User: What chemical problem does this site on an HTH LytTR-type domain-containing protein from Cytophagales pose for an antibody Fv?

Target: MKQTSISIGGRQNVNPKEVIRLQADINYTRVFLADGKKILVATTLKEIEIRFSAFPKFVRINKSVIINIDCIKYINDEQIIFQNGETLTPSRRRKKAFFAIYHH

Starting Fv: VH: QVQLVQSGAEVKKPGSSVKVSCKASGGTFSGSLVSWVRQAPGQGLEWMGWIFPTRGNTNYAQKFQGRVIITADESSNTAYMELNSLKSEDTAVYYCAKQRIPGGPGYDDDDIEALEIWGQGTMVTVSS VL: DIVLTQTPLSLPVSLGDQASISCRSSQSLLDDEGDTFLHWYLQKPGQSPKLLIYKVSNRFSGVPDRFSGSGSGTDFTLKISRVEAEDLGVYFCSQTDPVLRHTFGAGTKLELK

In silico complex, binder last:
Amino acid sequence: MKQTSISIGGRQNVNPKEVIRLQADINYTRVFLADGKKILVATTLKEIEIRFSAFPKFVRINKSVIINIDCIKYINDEQIIFQNGETLTPSRRRKKAFFAIYHH
Amino acid sequence: QVQLVQSGAEVKKPGSSVKVSCKASGGTFSGSLVSWVRQAPGQGLEWMGWIFPTRGNTNYAQKFQGRVIITADESSNTAYMELNSLKSEDTAVYYCAKQRIPGGPGYDDDDIEALEIWGQGTMVTVSS
Amino acid sequence: DIVLTQTPLSLPVSLGDQASISCRSSQSLLDDEGDTFLHWYLQKPGQSPKLLIYKVSNRFSGVPDRFSGSGSGTDFTLKISRVEAEDLGVYFCSQTDPVLRHTFGAGTKLELK
Repeated sequence: MKQTSISIGGRQNVNPKEVIRLQADINYTRVFLADGKKILVATTLKEIEIRFSAFPKFVRINKSVIINIDCIKYINDEQIIFQNGETLTPSRRRKKAFFAIYHH
Repeated sequence: QVQLVQSGAEVKKPGSSVKVSCKASGGTFSGSLVSWVRQAPGQGLEWMGWIFPTRGNTNYAQKFQGRVIITADESSNTAYMELNSLKSEDTAVYYCAKQRIPGGPGYDDDDIEALEIWGQGTMVTVSS
Repeated sequence: DIVLTQTPLSLPVSLGDQASISCRSSQSLLDDEGDTFLHWYLQKPGQSPKLLIYKVSNRFSGVPDRFSGSGSGTDFTLKISRVEAEDLGVYFCSQTDPVLRHTFGAGTKLELK
């Protein structure tokens, strides 16, 4: 998605390629960027998912988390580790489901 | 609401193959798994495998590994189950069924992970 | 591999009876999030299976409240408070594992005496 900028609310736009993950936080969404910045917006995760629907690399892994699979470095027994060194610790069950659905 | 419409009944000889289709009507398979389940006459239900049509990933029951091939054509909203080297004990009704993935698109309910919508079934008879 | 054992395999009833069907798992179905993905299906004569109860006790959309599910760990029960003619058929318990595979019990045929 070259030169694409998507509104995430709060008069803020992001390039989806720079987004590592999206995290629901009660009534807000945290947007985690590759450069380490985090943006908090009042737009729901469901609404952001709709806005990102043209970007198939964004994958919802549970009710509260969407990840950019192009930003995954590797997955170990405990965590998903992203290219920028940030980590996400899903439950064991969700990690197994993610592997089965999105990897071999 | 999505409905799953399967191809018609088939009569096959031992050693041949069968390919059953399952088409989504009134919606798509997007963001869902499609499972295949069979039922021999007078018997219970036996899960065969699933496909994630969006990416083509599959998971097969060990019993069918090497004989079953599950595929999908996302552009036509159709999934397929091919069973090779047919034997008389493969005589069964074959069902496709739609299953939500955890946290997938349009997910407003609990993580159900059950087989929510079933096709009408396809009778496959294997006889000499 | 998880094995689900249903009892009884055949349950003769009169209309209006209370019915109870048991499903036992070979291992605990409680996951690390505290959920249990144990489900019940009804297959009426000549029809495809239909989902009744998911995750032990949750009625699927359109399922009458005379159906209830309960249990934990390895032991689960489906109850029908007052059997109606439309309830006749074969009941299957099923589980979904962490890689989204399914297993089924052998089924319980609910039939008229």

Reply: It places a basic cluster, Arg92, Arg93, Arg94 and Lys96, beside a nonpolar helical face around Ala97, Ala100 and Ile101, so a binder must accommodate both charge and hydrophobic surface. The structures here are predicted, and each effect on binding is a computational judgment of the modelled interface, not a measurement.

Numbering runs sequentially along each chain. Binder residues carry VH or VL; unlabelled residues are the target's.

User: What do VH P105Y and VL E33Y do to the starting design?

Reply: VH Pro105 in CDR-H3 grazes Glu49, while VL Glu33 in CDR-L1 hydrogen-bonds to Ser91 and salt-bridges Arg94. The mutant ranks worse. The tyrosines bond to the Phe58 and Arg92 backbones, respectively, but the pose shifts and Arg94 loses salt bridges. Either ring may fit poorly.

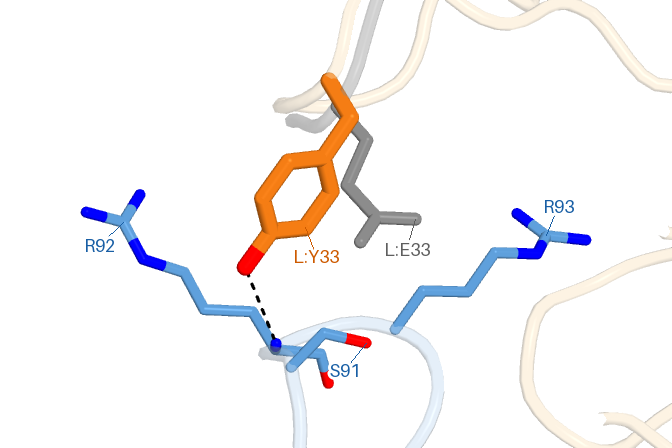
VL E33Y near Ser91, Arg92 and Arg93, with the old side chain gray, the new one orange and target residues blue. Dashes in these pictures mark polar contacts in a single prediction; a bond that most other predictions lack is treated as absent in the text.

User: What about VH G31N, VH G104L and VL V99T?

Reply: VH Gly31 has no stable partner, VH Gly104 brushes Glu49 and Arg60, and VL Val99 packs against Lys96 and Ala100. The ranking barely moves, so the starting design stays. VH Asn31 remains unengaged, and VH Leu104 meets Val59, perhaps offsetting the looser packing of VL Thr99.

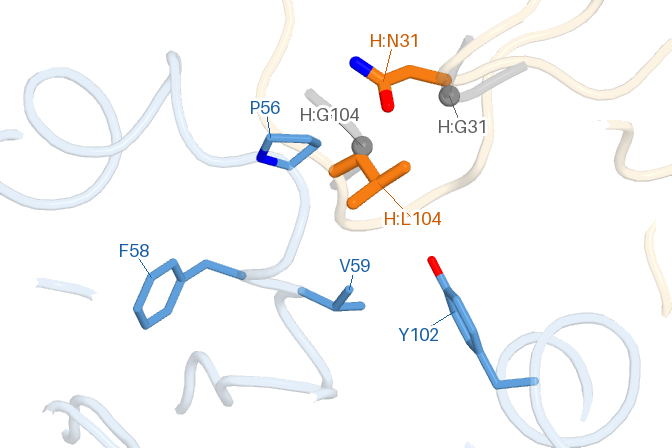
VH G104L and G31N with Pro56, Phe58, Val59 and Tyr102.

User: And VH D111N with E113D?

Reply: Both CDR-H3 acids salt-bridge Arg94, and VH Glu113 also pairs with Arg93. The change is predicted to diminish binding. In a shifted pose, VH Asn111 only hydrogen-bonds to Arg94 and VH Asp113 reaches only Arg93. Losing charge and reach together probably serves these arginines poorly.

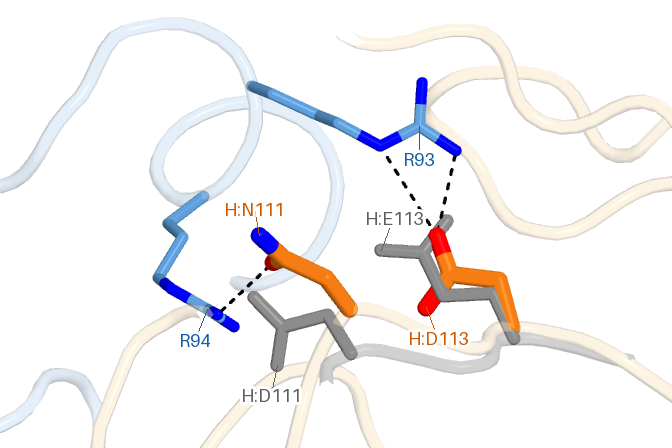
VH E113D and D111N beside Arg93 and Arg94.

User: How do VH Y107I and VL E33Q fare?

Reply: VH Tyr107 has no lasting contact; VL Glu33 holds Ser91 and Arg94. The calculation is indifferent, leaving the running best unchanged. Neither new residue engages the target, but the pose moves and CDR-H2 gains bonds to Lys57 and Ile69, which may compensate.

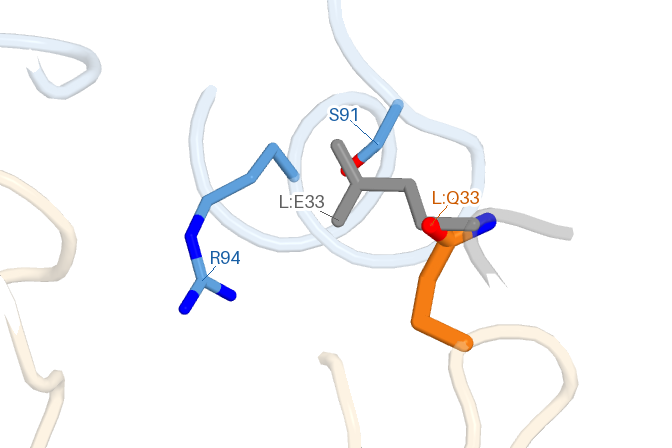
VL E33Q with Ser91 and Arg94.

User: What happens with VH G103W and D111E?

Reply: VH Gly103 skims Arg60 and Asn62, and VH Asp111 pairs with Arg94. The mutant ranks about level and is not kept. VH Glu111 preserves the salt bridge, while VH Trp103 nestles among Val59, Ile61, Phe98 and Tyr102. The contacts do not explain why this packing brings no gain.

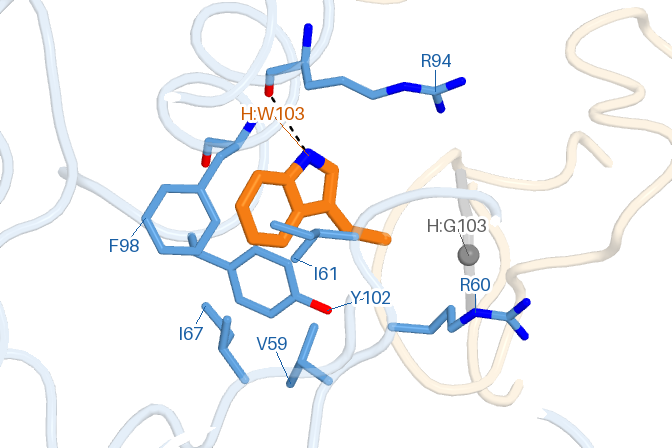
VH G103W among Val59, Arg60, Ile61, Arg94, Phe98 and Tyr102.

User: What about VH G104Q, VH P105L and VL P98M?

Reply: VH Gly104 and VH Pro105 only graze the target near Glu49. VL Pro98 in CDR-L3 rests against Arg93 and Lys96 and shares a backbone bond with Ala97. The combination is computed to be favorable and becomes the running best.

The pose shifts, with VH Leu105 settling among Glu49, Phe52, Ser53, Phe58, Val59, Arg60 and Ile66. VL Met98 adds Arg92, while VH Gln104 finds no steady partner. Burying leucine in that largely nonpolar pocket is the likeliest benefit, though it is not isolated.

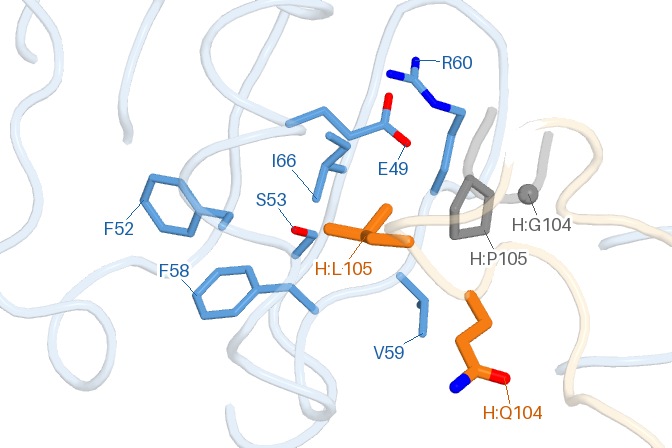
VH P105L and G104Q with Glu49, Phe52, Phe58, Val59 and Ile66.

User: And adding VH G31W and VL L100I?

Reply: VH Gly31 in CDR-H1 is unengaged, and VL Leu100 lies against Ala97 and Ile101. The pair is predicted to boost binding, and both are carried forward. VL Ile100 keeps the same partners, while VH Trp31 covers Pro56, Lys57 and Ile69. The broad ring plausibly helps by burying more surface.

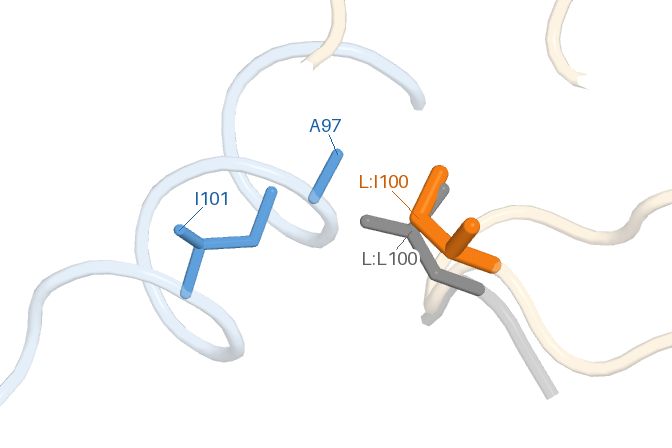
VL L100I against Ala97 and Ile101.

User: What follows from VH W31N, VH L105F and VL M98P?

Reply: VH Trp31 covers the Pro56 patch, VH Leu105 fills its pocket, and VL Met98 touches Arg92, Arg93 and Lys96. This mutant ranks far worse. VH Asn31 makes just a bond to the Pro56 backbone, VH Phe105 reaches only Glu49, and VL Pro98 gives up Arg92. Losing both hydrophobic anchors probably matters most; like tyrosine, phenylalanine seems ill-shaped for the pocket.

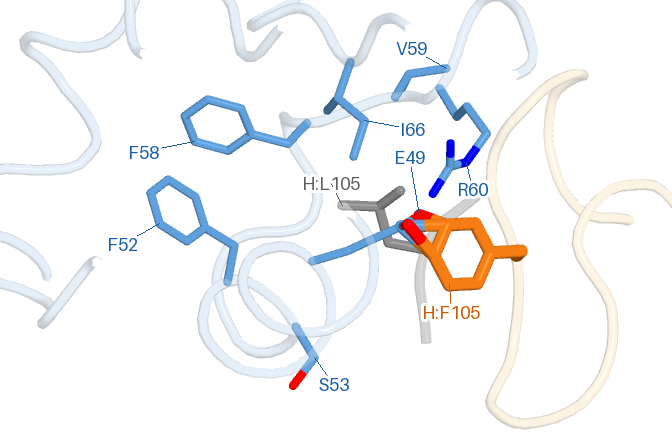
VH L105F with Glu49, Phe52, Phe58, Val59 and Ile66.

User: How about VH L33Q and VL E33H?

Reply: In the running best, VH Leu33 contacts Ile101 and VL Glu33 bonds to Ser91. The pair is strongly disfavored by the calculation. VH Gln33 still meets Ile101, now with a polar group. VL His33 hardly engages, and neighboring VL Asp32 loses its bonds to the Arg92 and Arg93 backbones. Since glutamine was tolerated at VL 33, a ring may disrupt more than charge loss alone, though the VH mutation could also be responsible.

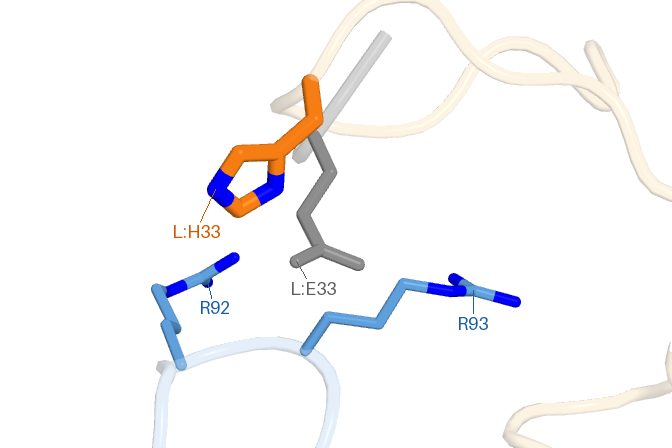
VL E33H near Arg92 and Arg93.

User: What do VH W50L, N57R and E113F do?

Reply: In CDR-H2, VH Trp50 packs against Ala100 and Ile101, and VH Asn57 touches Ile101 and bonds to His103. VH Glu113 pairs with Arg93. The set is computed to be unfavorable. VH Arg57 lies against Ile101 and His103, but VH Leu50 scarcely reaches Ile101 and VH Phe113 has no stable partner. Lost packing and the lost salt bridge may both contribute.

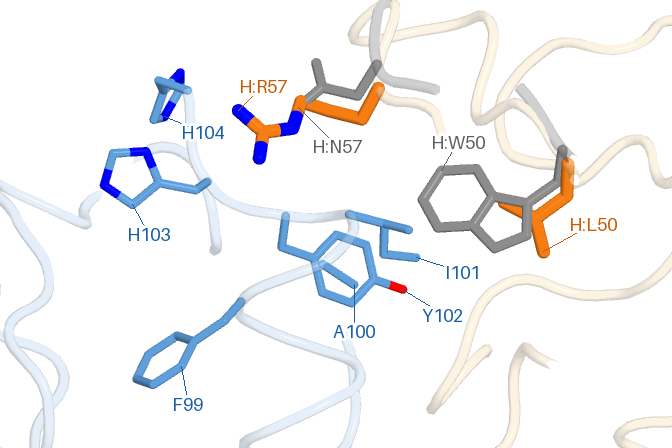
VH N57R and W50L near Ala100, Ile101, Tyr102 and His103.

User: And VH N57R with VL I100L?

Reply: VH Asn57 contacts Ile101 and His103; VL Ile100 contacts Ala97 and Ile101. Predicted binding is essentially unchanged, and the running best stands. VH Arg57 keeps a bond to the His103 backbone and VL Leu100 keeps the same partners, so both seem adequate substitutes.

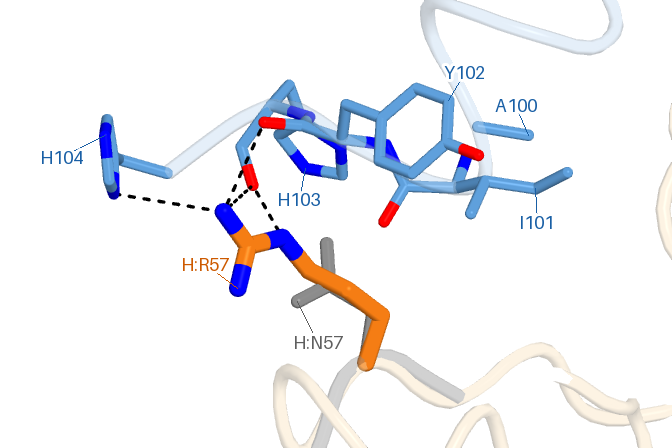
VH N57R near Ile101, His103 and His104.

User: What if VH W50L accompanies VH N57R and VL I100L?

Reply: This also replaces the ring lying on Ala100 and Ile101, with the other starting contacts as before. The mutant ranks worse than the running best. VH Arg57 reaches the His104 backbone, but VH Leu50 makes no steady contact and VL Val99 leaves Lys96 and Ala100. Only VH W50L distinguishes this from the previous mutant, so it appears costly in this setting, probably through lost packing.

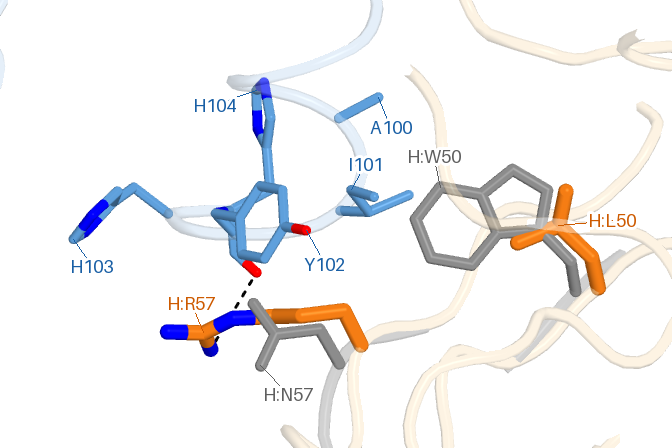
VH N57R and W50L with Ala100, Ile101, His103 and His104.

User: What about VH P102I, VH G106A and VL I100E?

Reply: VH Pro102 touches Ile101, VH Gly106 brushes Glu49 and Ser53, and VL Ile100 meets Ala97 and Ile101. The calculation disfavors the mutant. VH Ile102 moves onto Arg93, Arg94 and Ala97, while VH Ala106 adds little. VL Glu100 loses Ala97 and puts charge against nonpolar Ile101, a plausible penalty.

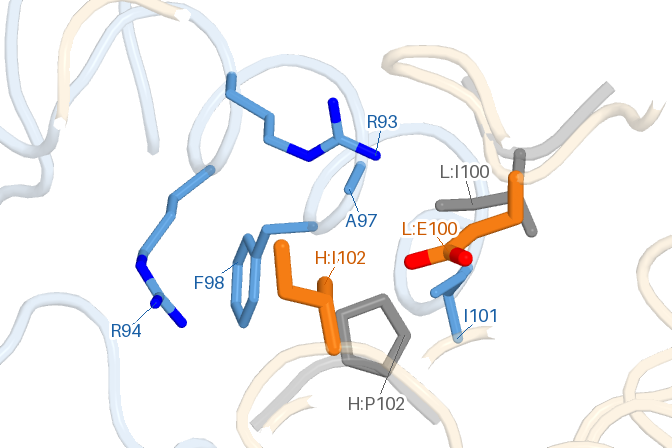
VH P102I and VL I100E with Arg93, Arg94, Ala97 and Ile101.

User: How do VH G103T, VL D32G and VL D97G fare?

Reply: VH Gly103 shares a backbone bond with Arg60. VL Asp32 bonds to the Arg92 and Arg93 backbones, and the VL Asp97 backbone bonds to Arg93. Predicted binding diminishes sharply. VH Thr103 meets Asn62 and Arg94, both new glycines largely disengage, and the shifted pose costs VH Leu105 its Glu49 and Phe52 contacts. Removing acids beside the basic cluster and disturbing the pocket probably compound each other.

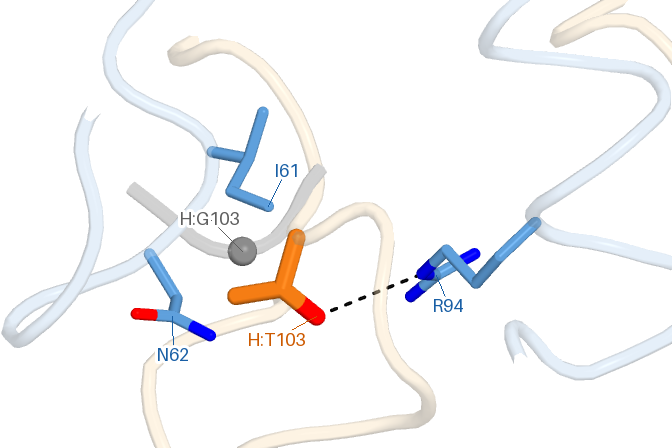
VH G103T with Ile61, Asn62 and Arg94.

User: And VH R55Y, VL D31E and VL F37Y?

Reply: VH Arg55 salt-bridges Asp70 and bonds to the Tyr102 backbone. VL Asp31 pairs with Arg93, against which VL Phe37 packs. The outcome is computed to be neutral, so none is kept. Both conservative VL replacements preserve their Arg93 contacts, and VH Tyr55 packs against Tyr102, perhaps making up for the lost salt bridge.

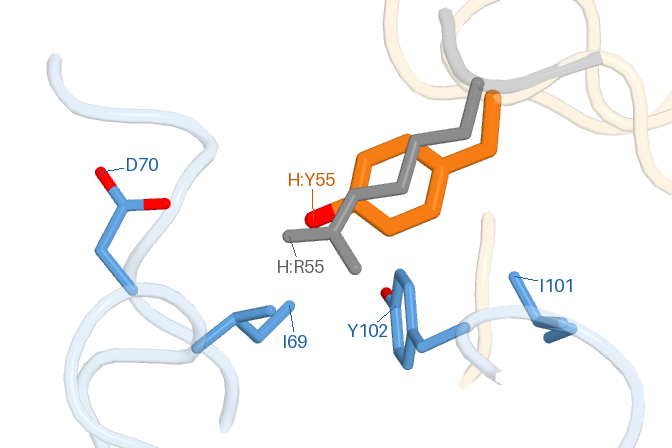
VH R55Y near Ile69, Asp70, Ile101 and Tyr102.

User: What happens with VH W50L, VH N57R and VL M98G?

Reply: VH Trp50 covers Ala100 and Ile101, VH Asn57 contacts Ile101 and His103, and VL Met98 lies along Arg92, Arg93 and Lys96. The mutant is favored by the calculation and becomes the running best.

VH Leu50 and VL Gly98 make only faint contact, but VH Arg57 now bonds to the Phe99 and Ala100 backbones, and VH Pro102 gains Ala97 and Phe98. The same VH pair ranked worse with other companions, so glycine may let the loops reseat and offset the lost tryptophan packing. No mutant tests it alone.

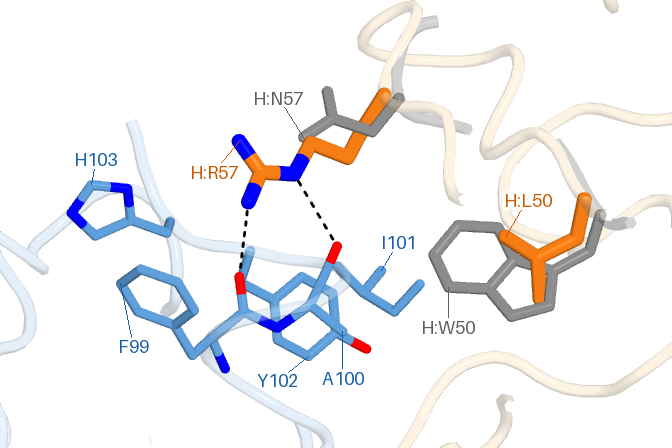
VH N57R and W50L with Phe99, Ala100, Ile101 and His103.

User: Which design is best overall, and what does this target want?

Reply: That last mutant ranks far better than the start, with a confidently predicted interface. It carries VH G31W, W50L, N57R, G104Q and P105L, plus VL P98G and L100I.

Final Fv: VH: QVQLVQSGAEVKKPGSSVKVSCKASGGTFSWSLVSWVRQAPGQGLEWMGLIFPTRGRTNYAQKFQGRVIITADESSNTAYMELNSLKSEDTAVYYCAKQRIPGQLGYDDDDIEALEIWGQGTMVTVSS VL: DIVLTQTPLSLPVSLGDQASISCRSSQSLLDDEGDTFLHWYLQKPGQSPKLLIYKVSNRFSGVPDRFSGSGSGTDFTLKISRVEAEDLGVYFCSQTDGVIRHTFGAGTKLELK

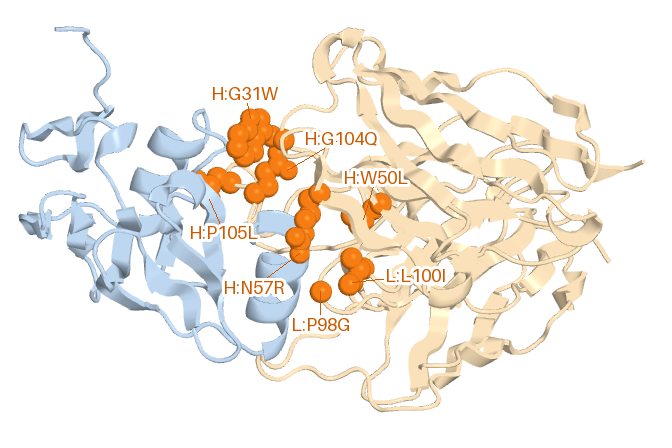
The final complex, with the target pale blue, the binder pale orange and side chains differing from the start as orange spheres.

The predictions favor leucine at VH 105 in the pocket lined by Phe52, Phe58, Val59 and Ile66, and a broad aromatic at VH 31 over Pro56 and Ile69. The Ala97 to Tyr102 face suits nonpolar residues at VH 33, 52 and 102 and VL 99 and 100, with VH Arg57 bonding to its backbone. The basic cluster suits acids at VH 111 and 113 and VL 31, 32 and 97, with Glu33 alongside in VL.

They disfavor mutants with aromatic rings at VH 105 or VL 33, charge at VL 100, or several acids weakened together. Shrinking VH Trp50 is favored only alongside VH Arg57 and VL Gly98. Because the mutations came in groups, these individual preferences remain inferences.